The target is the Roadblock/LAMTOR2 domain-containing protein from Syntrophoarchaeum.

Target sequence: MDLKEIKNILMDIHESIGEKSLGLAVGTIDGEVVVGTETAGKEFDAEIAVQGFSKALKDGKNIFNELDAGDLMYVMMASSEKIGLVMPVGERYLLGLAARWGLNLRRAMFEMRIAQNHLAEPLYG

Starting binder sequence: MSKLEKLFKAVEEVPDVNERGKKAMELADEIMANPEEYKDDPKLDEIQDSLVEILMEMDRANA

A model of the two together, with the target as the first chain:
Amino acid sequence: MDLKEIKNILMDIHESIGEKSLGLAVGTIDGEVVVGTETAGKEFDAEIAVQGFSKALKDGKNIFNELDAGDLMYVMMASSEKIGLVMPVGERYLLGLAARWGLNLRRAMFEMRIAQNHLAEPLYG
Amino acid sequence: MSKLEKLFKAVEEVPDVNERGKKAMELADEIMANPEEYKDDPKLDEIQDSLVEILMEMDRANA
Repeated sequence: MDLKEIKNILMDIHESIGEKSLGLAVGTIDGEVVVGTETAGKEFDAEIAVQGFSKALKDGKNIFNELDAGDLMYVMMASSEKIGLVMPVGERYLLGLAARWGLNLRRAMFEMRIAQNHLAEPLYG
Repeated sequence: MSKLEKLFKAVEEVPDVNERGKKAMELADEIMANPEEYKDDPKLDEIQDSLVEILMEMDRANA
């Protein structure tokens, strides 16, 4: 597992999304943080976020399995102030973004989907 | 038609869903590696969205 490469991938997404990004993290599906973006003084706590992202992925997978609806591809969550976007990375990890409204959501989805491909080797290889 | 639009059209025309996804990933990597070349293209956001759709189509086909 190459933590520096993972961290660099996350920081690049965070910077590309810009000021609306609160932070990103890679974690296990069981809710343990692997790496999070360094965001000082902030509305992003990687430990809390990964716990929530893990639960969201597990519940989403269970719902679609119960409905015989195929594999969960991602979860998007929105509150009045914030957006969460979570994708599985293989069977054991997740990639999550926390952001404010007004972000370029097309760019965020693009960056995260591309990152799914690039995270496989540093996580599994 | 811009360079980016020409590159995307070539991807969009690939008939096989897995080869189209592979080509979409290659173009996505080109965009990310060359931001000064593509960042000001007025179609960039639309093309990025379309590349995600192509990749997700491949994901569904292989699910």

The structures and the binding outcomes below are all computed, not measured.

Step 1 makes the mutation Met56Asp on the binder's third helix. Met56 rests against the target's Met73 and Tyr74. How is the predicted favourability of binding affected by Met56Asp?

Result: It is predicted to go down, so the starting design remains the running best. The model finds no dependable placement for Asp56. A likely reason is that a short, charged side chain cannot replace methionine's nonpolar contact.

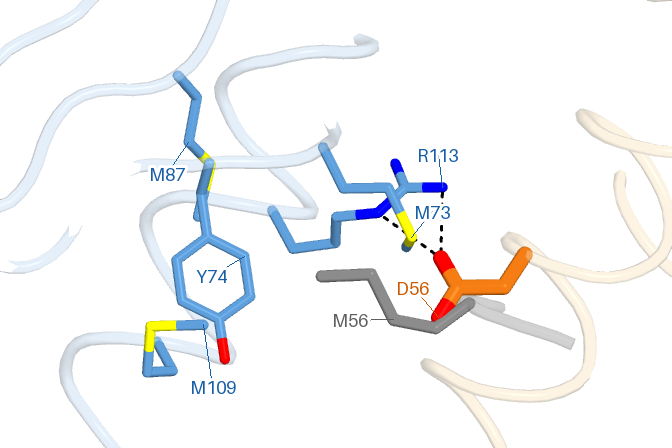
Close-up of Met56Asp with the target's Met73, Tyr74 and Arg113; the old side chain is gray, the new one orange and the target's residues blue. In every panel, a dashed line is a polar contact in that particular model; the description keeps to bonds found in a majority of the models.

Step 2 pairs two mutations, Ala28Val on helix 2 and Leu51Thr on helix 3. Ala28 touches the target's Phe110 and Ile114, and Leu51 touches Phe110. With both changes, is the binder predicted to become less sticky toward the target?

Result: Yes, much less sticky by prediction, and neither mutation is kept. Neither new residue gets a reliable position. Threonine is more polar than leucine, which may suit Phe110 poorly, but the pair was tried together and the blame cannot be divided.

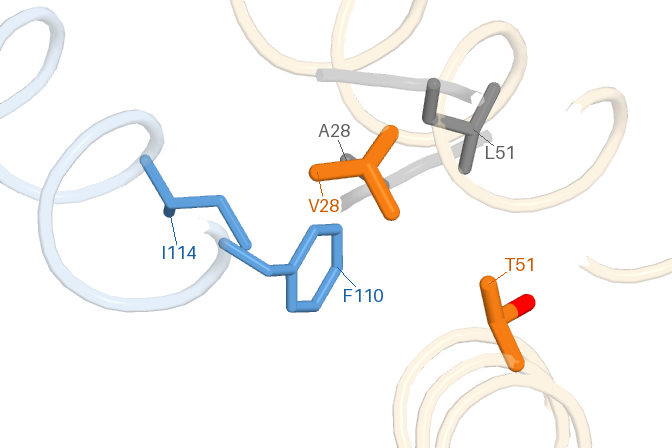
Close-up of Ala28Val and Leu51Thr with the target's Phe110 and Ile114.

Step 3 also pairs two mutations, Gln48Lys and Val52Phe, both on helix 3. Gln48 lies against the target's Phe110, while Val52 touches Met109 and Phe110. Would this pair be considered an affinity-maturing change?

Result: Yes, the prediction is better binding, and the pair becomes the running best. Lys48 now contacts the target's Arg107 as well as Phe110, and Phe52 keeps both of valine's partners. Elsewhere, Met25 loses His118 and Asp45 loses its hydrogen bond to Asn104. Phenylalanine's larger aromatic surface may outweigh those losses, though the two mutations are not separated here.

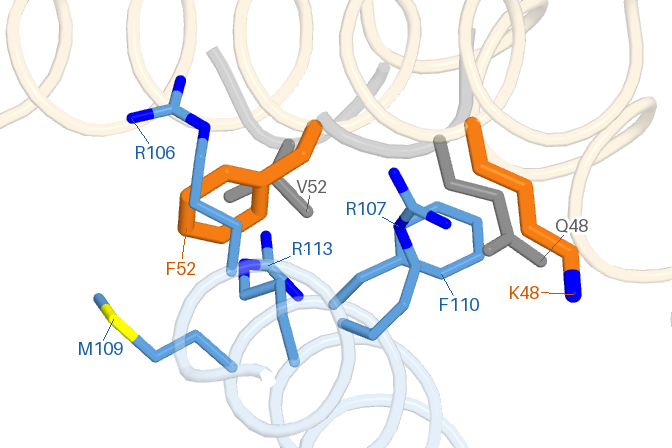
Close-up of Gln48Lys and Val52Phe with the target's Arg107, Met109 and Phe110.

Step 4 returns to position 48 with Lys48Tyr. The lysine touches the target's Arg107 and Phe110. Is predicted binding diminished in this variant?

Result: Yes, diminished by prediction, so Lys48 stays. Tyr48 reaches the same two target residues, and the binder's Leu55 even gains contact with Phe110. The contacts therefore do not explain the drop.

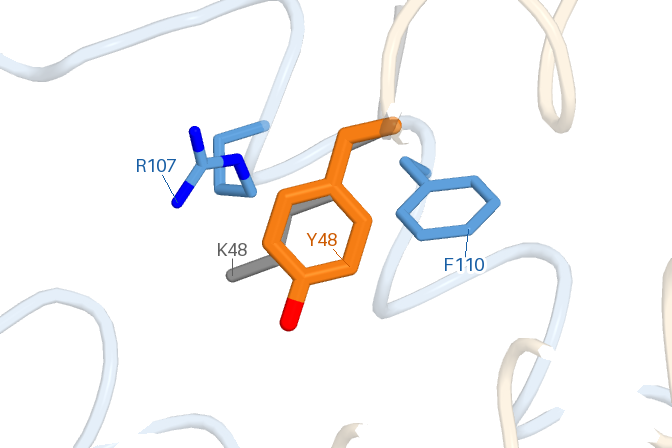
Close-up of Lys48Tyr with the target's Arg107 and Phe110.

Step 5 is Asp59Val, near the end of helix 3. Asp59 forms a salt bridge with the target's Arg113. Does the mutation improve or worsen predicted binding?

Result: It worsens it by a large margin, and the running best is unchanged. Val59 has no trustworthy modelled position. The probable cause is charge: valine cannot pair with an arginine.

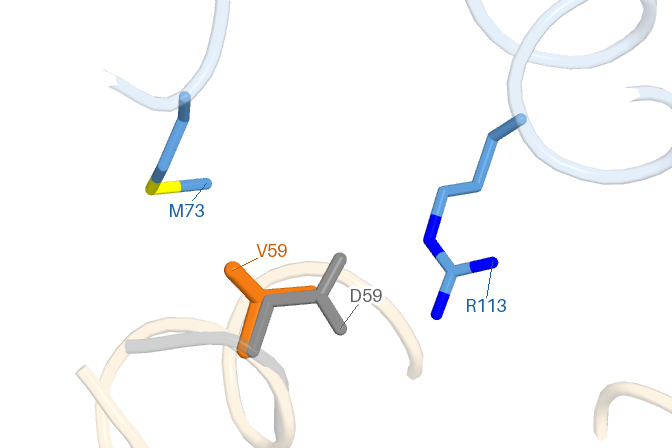
Asp59Val laid onto the earlier design's pose, with the target's Met73 and Arg113.

Step 6 moves to helix 2 with Met32Lys. In the running best, Met32 makes only slight contact with the target's Glu111 and Ile114. What happens to the predicted favourability of binding?

Result: It goes up, and Met32Lys is carried forward. Lys32 forms salt bridges with the target's Asp12 and Glu111. A positive charge probably suits this acidic spot better than methionine does.

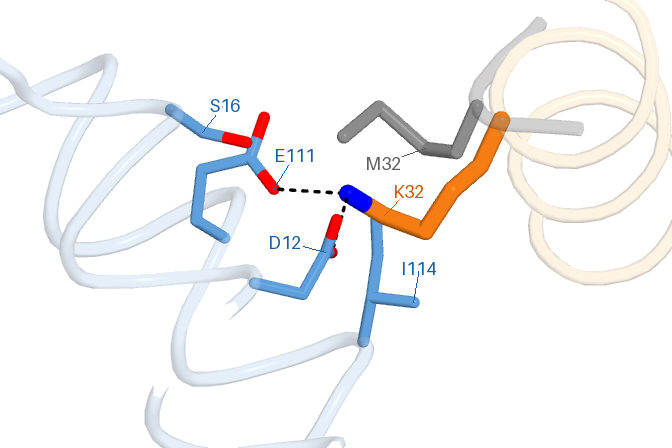
Close-up of Met32Lys with the target's Asp12, Glu111 and Ile114.

Step 7 combines Ala28Arg on helix 2 with Leu55Met on helix 3. Ala28 sits against the target's Phe110 and Ile114, and Leu55 against Arg113. Does this double variant become less sticky, according to the model?

Result: Yes, far less sticky by prediction, and both mutations are dropped. Neither new side chain is placed with confidence. Arginine is much larger than alanine and charged, so it may fit badly beside Phe110 and Ile114, but Leu55Met could also contribute.

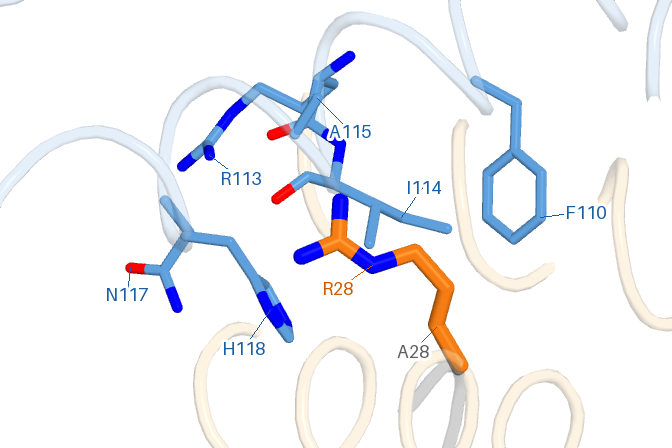
Ala28Arg laid onto the earlier design's pose, with the target's Phe110 and Ile114.

Step 8 tests position 55 alone, with Leu55Tyr. The leucine touches the target's Arg113. Would this mutation count as affinity-maturing?

Result: No, the prediction is a large loss of affinity, and Leu55 stays. The model offers no firm position for Tyr55. Tyrosine is bulkier than leucine, so lack of room is a plausible reason.

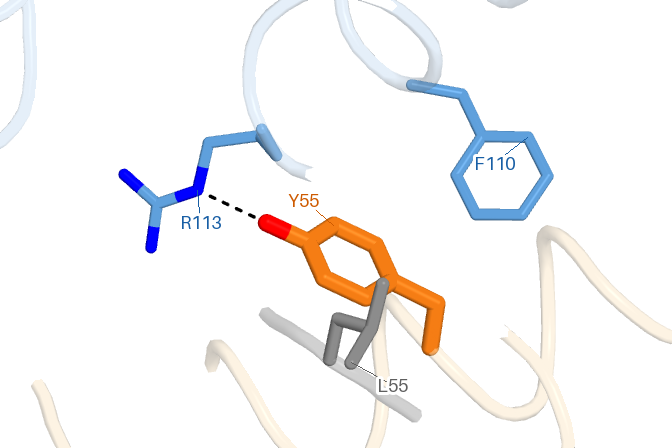
Close-up of Leu55Tyr with the target's Phe110 and Arg113.

Step 9 revisits position 56 with Met56Val. Met56 now contacts the target's Met73 and Arg113. Is predicted binding diminished?

Result: No, it is about the same by prediction, and the running best keeps its methionine. Val56 only grazes Met73, while the binder's Asp49 gains contact with the target's Arg106. Valine is smaller but still nonpolar, which may be why little changes.

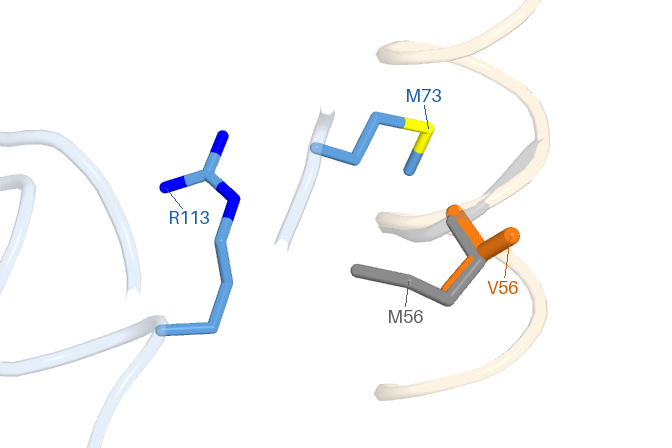
Close-up of Met56Val with the target's Met73 and Arg113.

Step 10 tries another aromatic residue at position 48, Lys48Trp. Lys48 still lies against the target's Arg107 and Phe110. Is predicted binding improved or worsened?

Result: Worsened, and by a lot, so Lys48 is retained. Trp48 keeps both partners and adds Ile114, and Leu55 gains Phe110. Meanwhile Asp49 loses its salt bridge with Arg107, and Arg60 loses Met73. Tryptophan's bulk may disturb these neighbors.

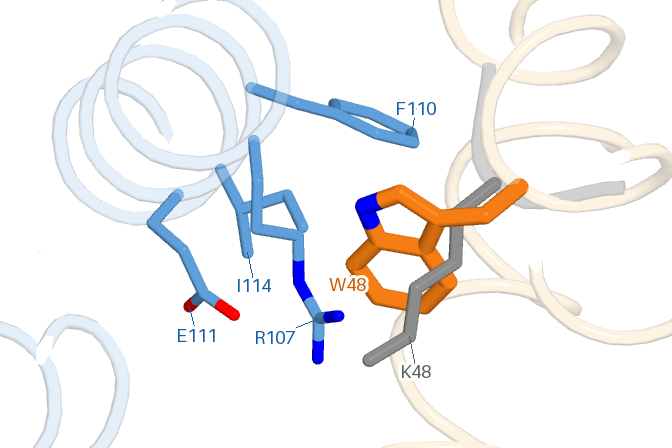
Close-up of Lys48Trp with the target's Arg107, Phe110 and Ile114.

Step 11 pairs Arg60Met, late in helix 3, with Ala63Glu, in the loop at the binder's end. Arg60 touches the target's Met73, and Ala63 has only a faint contact with Asp71. How does the pair affect the predicted favourability of binding?

Result: It goes down, and neither mutation is adopted. Met60 still touches Met73, and Glu63 lies lightly against Gly70 and Asp71. Placing a negative charge near the target's aspartate may be unhelpful, but the pair does not show which mutation matters.

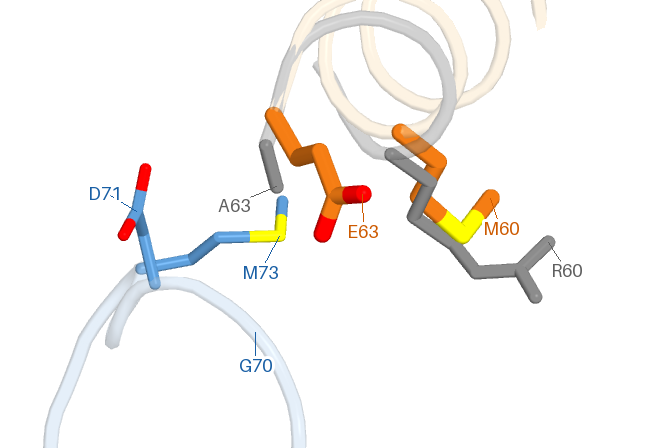
Close-up of Arg60Met and Ala63Glu with the target's Gly70, Asp71 and Met73.

Step 12 changes that loop residue alone, with Ala63Phe. The alanine makes only slight contact with the target's Asp71. Does the binder become less sticky in the prediction?

Result: Yes, less sticky as modelled, and Ala63 remains. Phe63 makes fuller contact with Asp71 and Met73, so the contacts alone do not account for the loss.

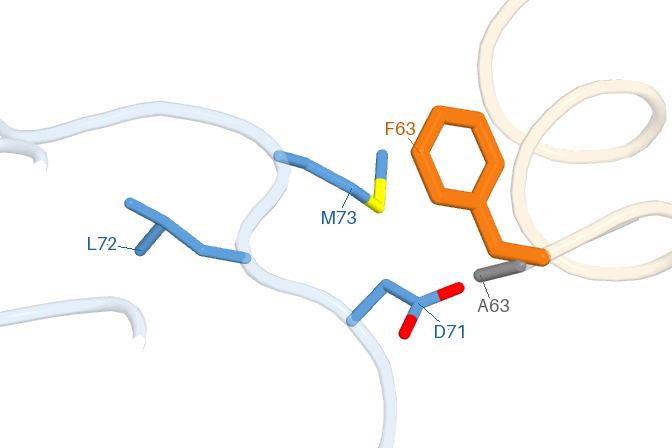
Close-up of Ala63Phe with the target's Asp71 and Met73.

Step 13 combines Lys32Met on helix 2 with Arg60Lys on helix 3. Lys32 holds salt bridges with the target's Asp12 and Glu111, and Arg60 touches Met73. Would the pair be considered affinity-maturing?

Result: No, affinity is predicted to fall sharply, and the running best stands. Met32 is left with slight contact to Glu111 and Ile114, and Lys60 has no steady target contact. Losing the charge pairing at position 32 probably contributes, in line with step 6, but the share due to Arg60Lys is unknown.

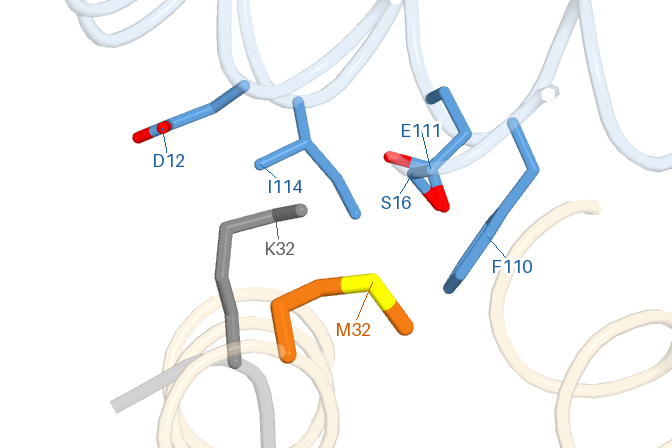
Close-up of Lys32Met with the target's Asp12, Glu111 and Ile114.

Step 14 is Phe52Ile, in the middle of helix 3. Phe52 touches the target's Met109 and Phe110. Is predicted binding diminished without the aromatic ring?

Result: Yes, it is diminished in the model, and Phe52 stays. Ile52 keeps both partners and adds Arg113, while Lys32, Asp49 and Met56 each gain a target contact. The contact list does not explain the loss; the missing aromatic ring is one possibility.

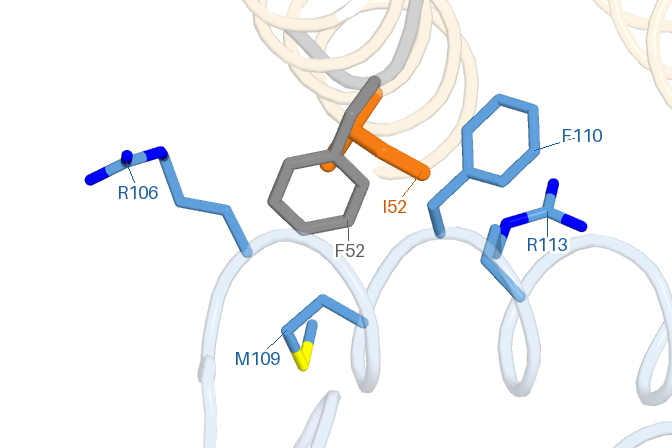
Close-up of Phe52Ile with the target's Met109, Phe110 and Arg113.

Step 15 pairs Leu55Ala with Arg60His, both on helix 3. Leu55 rests on the target's Arg113, and Arg60 on Met73. Does the pair improve or worsen predicted binding?

Result: It worsens it greatly, and both original residues are kept. Neither replacement has a dependable modelled position. Alanine is smaller than leucine and may leave Arg113 poorly covered, but the effect of Arg60His cannot be separated.

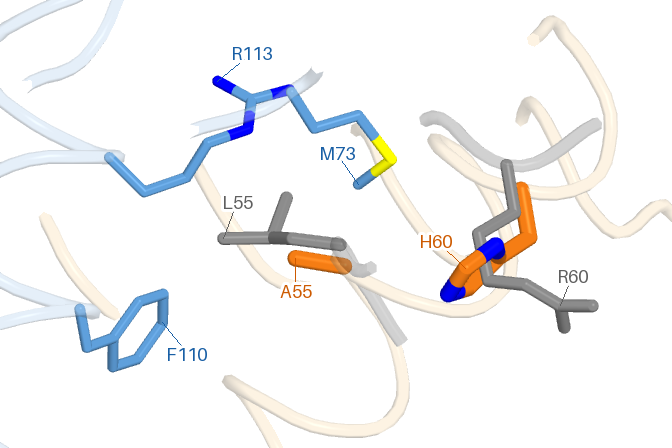
Close-up of Leu55Ala and Arg60His with the target's Met73 and Arg113.

Step 16 returns to position 59 with Asp59Trp. The aspartate still forms its salt bridge with the target's Arg113. How does the predicted favourability of binding respond?

Result: It drops far down, and Asp59 is kept. The model gives Trp59 no reliable placement. As with valine in step 5, the likely problem is the lost negative charge opposite Arg113.

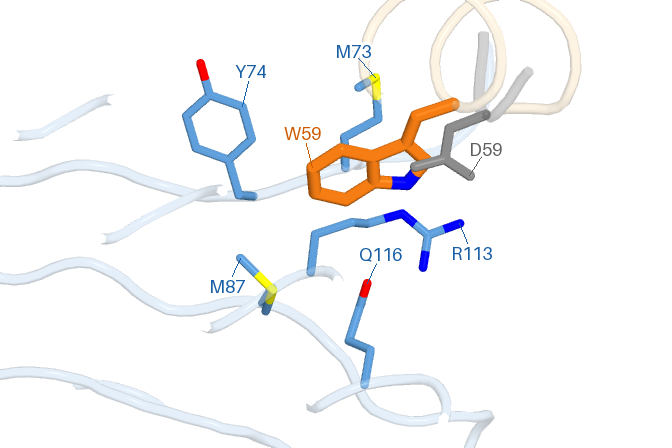
Close-up of Asp59Trp with the target's Met73, Tyr74 and Arg113.

Step 17 is Asp49Trp on helix 3. Asp49 forms salt bridges with the target's Arg106 and Arg107. Does giving them up make the binder less sticky, by prediction?

Result: No, it is predicted to be far stickier, and Asp49Trp joins the running best. Trp49 lies against Arg106 and Met109. Met25 regains His118, Asp45 regains its hydrogen bond to Asn104, and Phe52 adds Arg113, although Glu53 loses a salt bridge with Arg106. Tryptophan's broad aromatic surface probably suits this patch better than a small charged group.

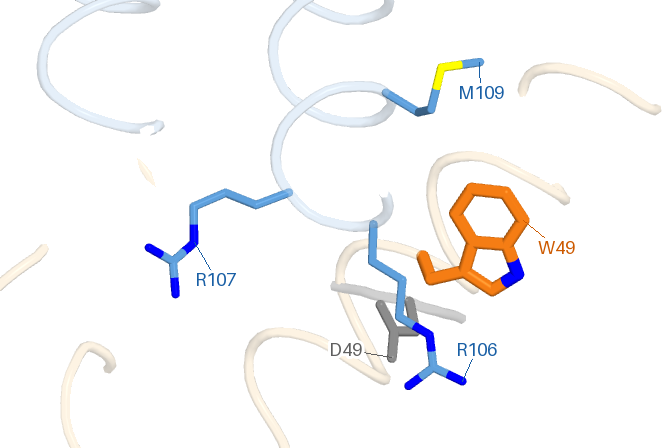
Close-up of Asp49Trp with the target's Arg106, Arg107 and Met109.

The overall best design is the one from step 17, carrying Met32Lys, Gln48Lys, Asp49Trp and Val52Phe. It is predicted to bind far better than the start, though whether it really binds is unknown.

Final binder sequence: MSKLEKLFKAVEEVPDVNERGKKAMELADEIKANPEEYKDDPKLDEIKWSLFEILMEMDRANA

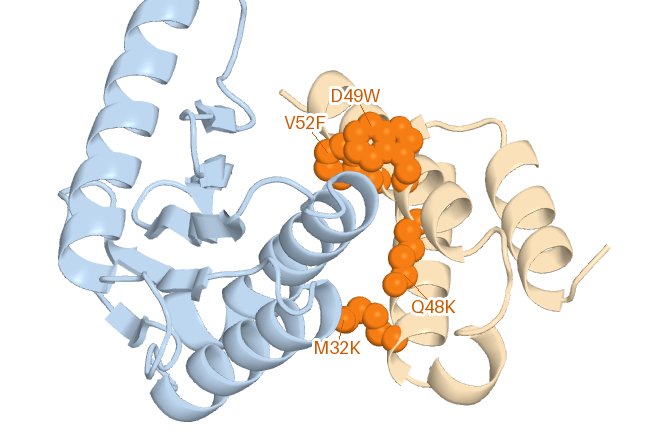
The whole final complex, with the target in pale blue, the binder in pale orange and the side chains that differ from the start as orange spheres.

What does this target want from a binder? The predictions favor a third helix that lays large aromatic side chains over the target's Met109: tryptophan at 49, beside Arg106, and phenylalanine at 52, also against Phe110, where isoleucine does worse. An aromatic is not welcome everywhere, since tyrosine and tryptophan both lose to lysine at 48. Position 59 needs a negative charge for Arg113; valine and tryptophan both fail there. On helix 2, position 32 favors a positive charge facing Asp12 and Glu111.

Other positions call for restraint. Leucine is the safest choice at 55, where tyrosine alone is costly and methionine and alanine appear only in losing pairs. Small alanine at 28 and nonpolar leucine at 51 are also best left alone, though their replacements were tested only in combinations. Position 56 accepts methionine or valine but not aspartate. Arg60 is worth keeping, with the same doubt about paired mutations, and at 63 phenylalanine is predicted to hurt despite its added contacts. More contact, then, does not by itself mean better predicted binding.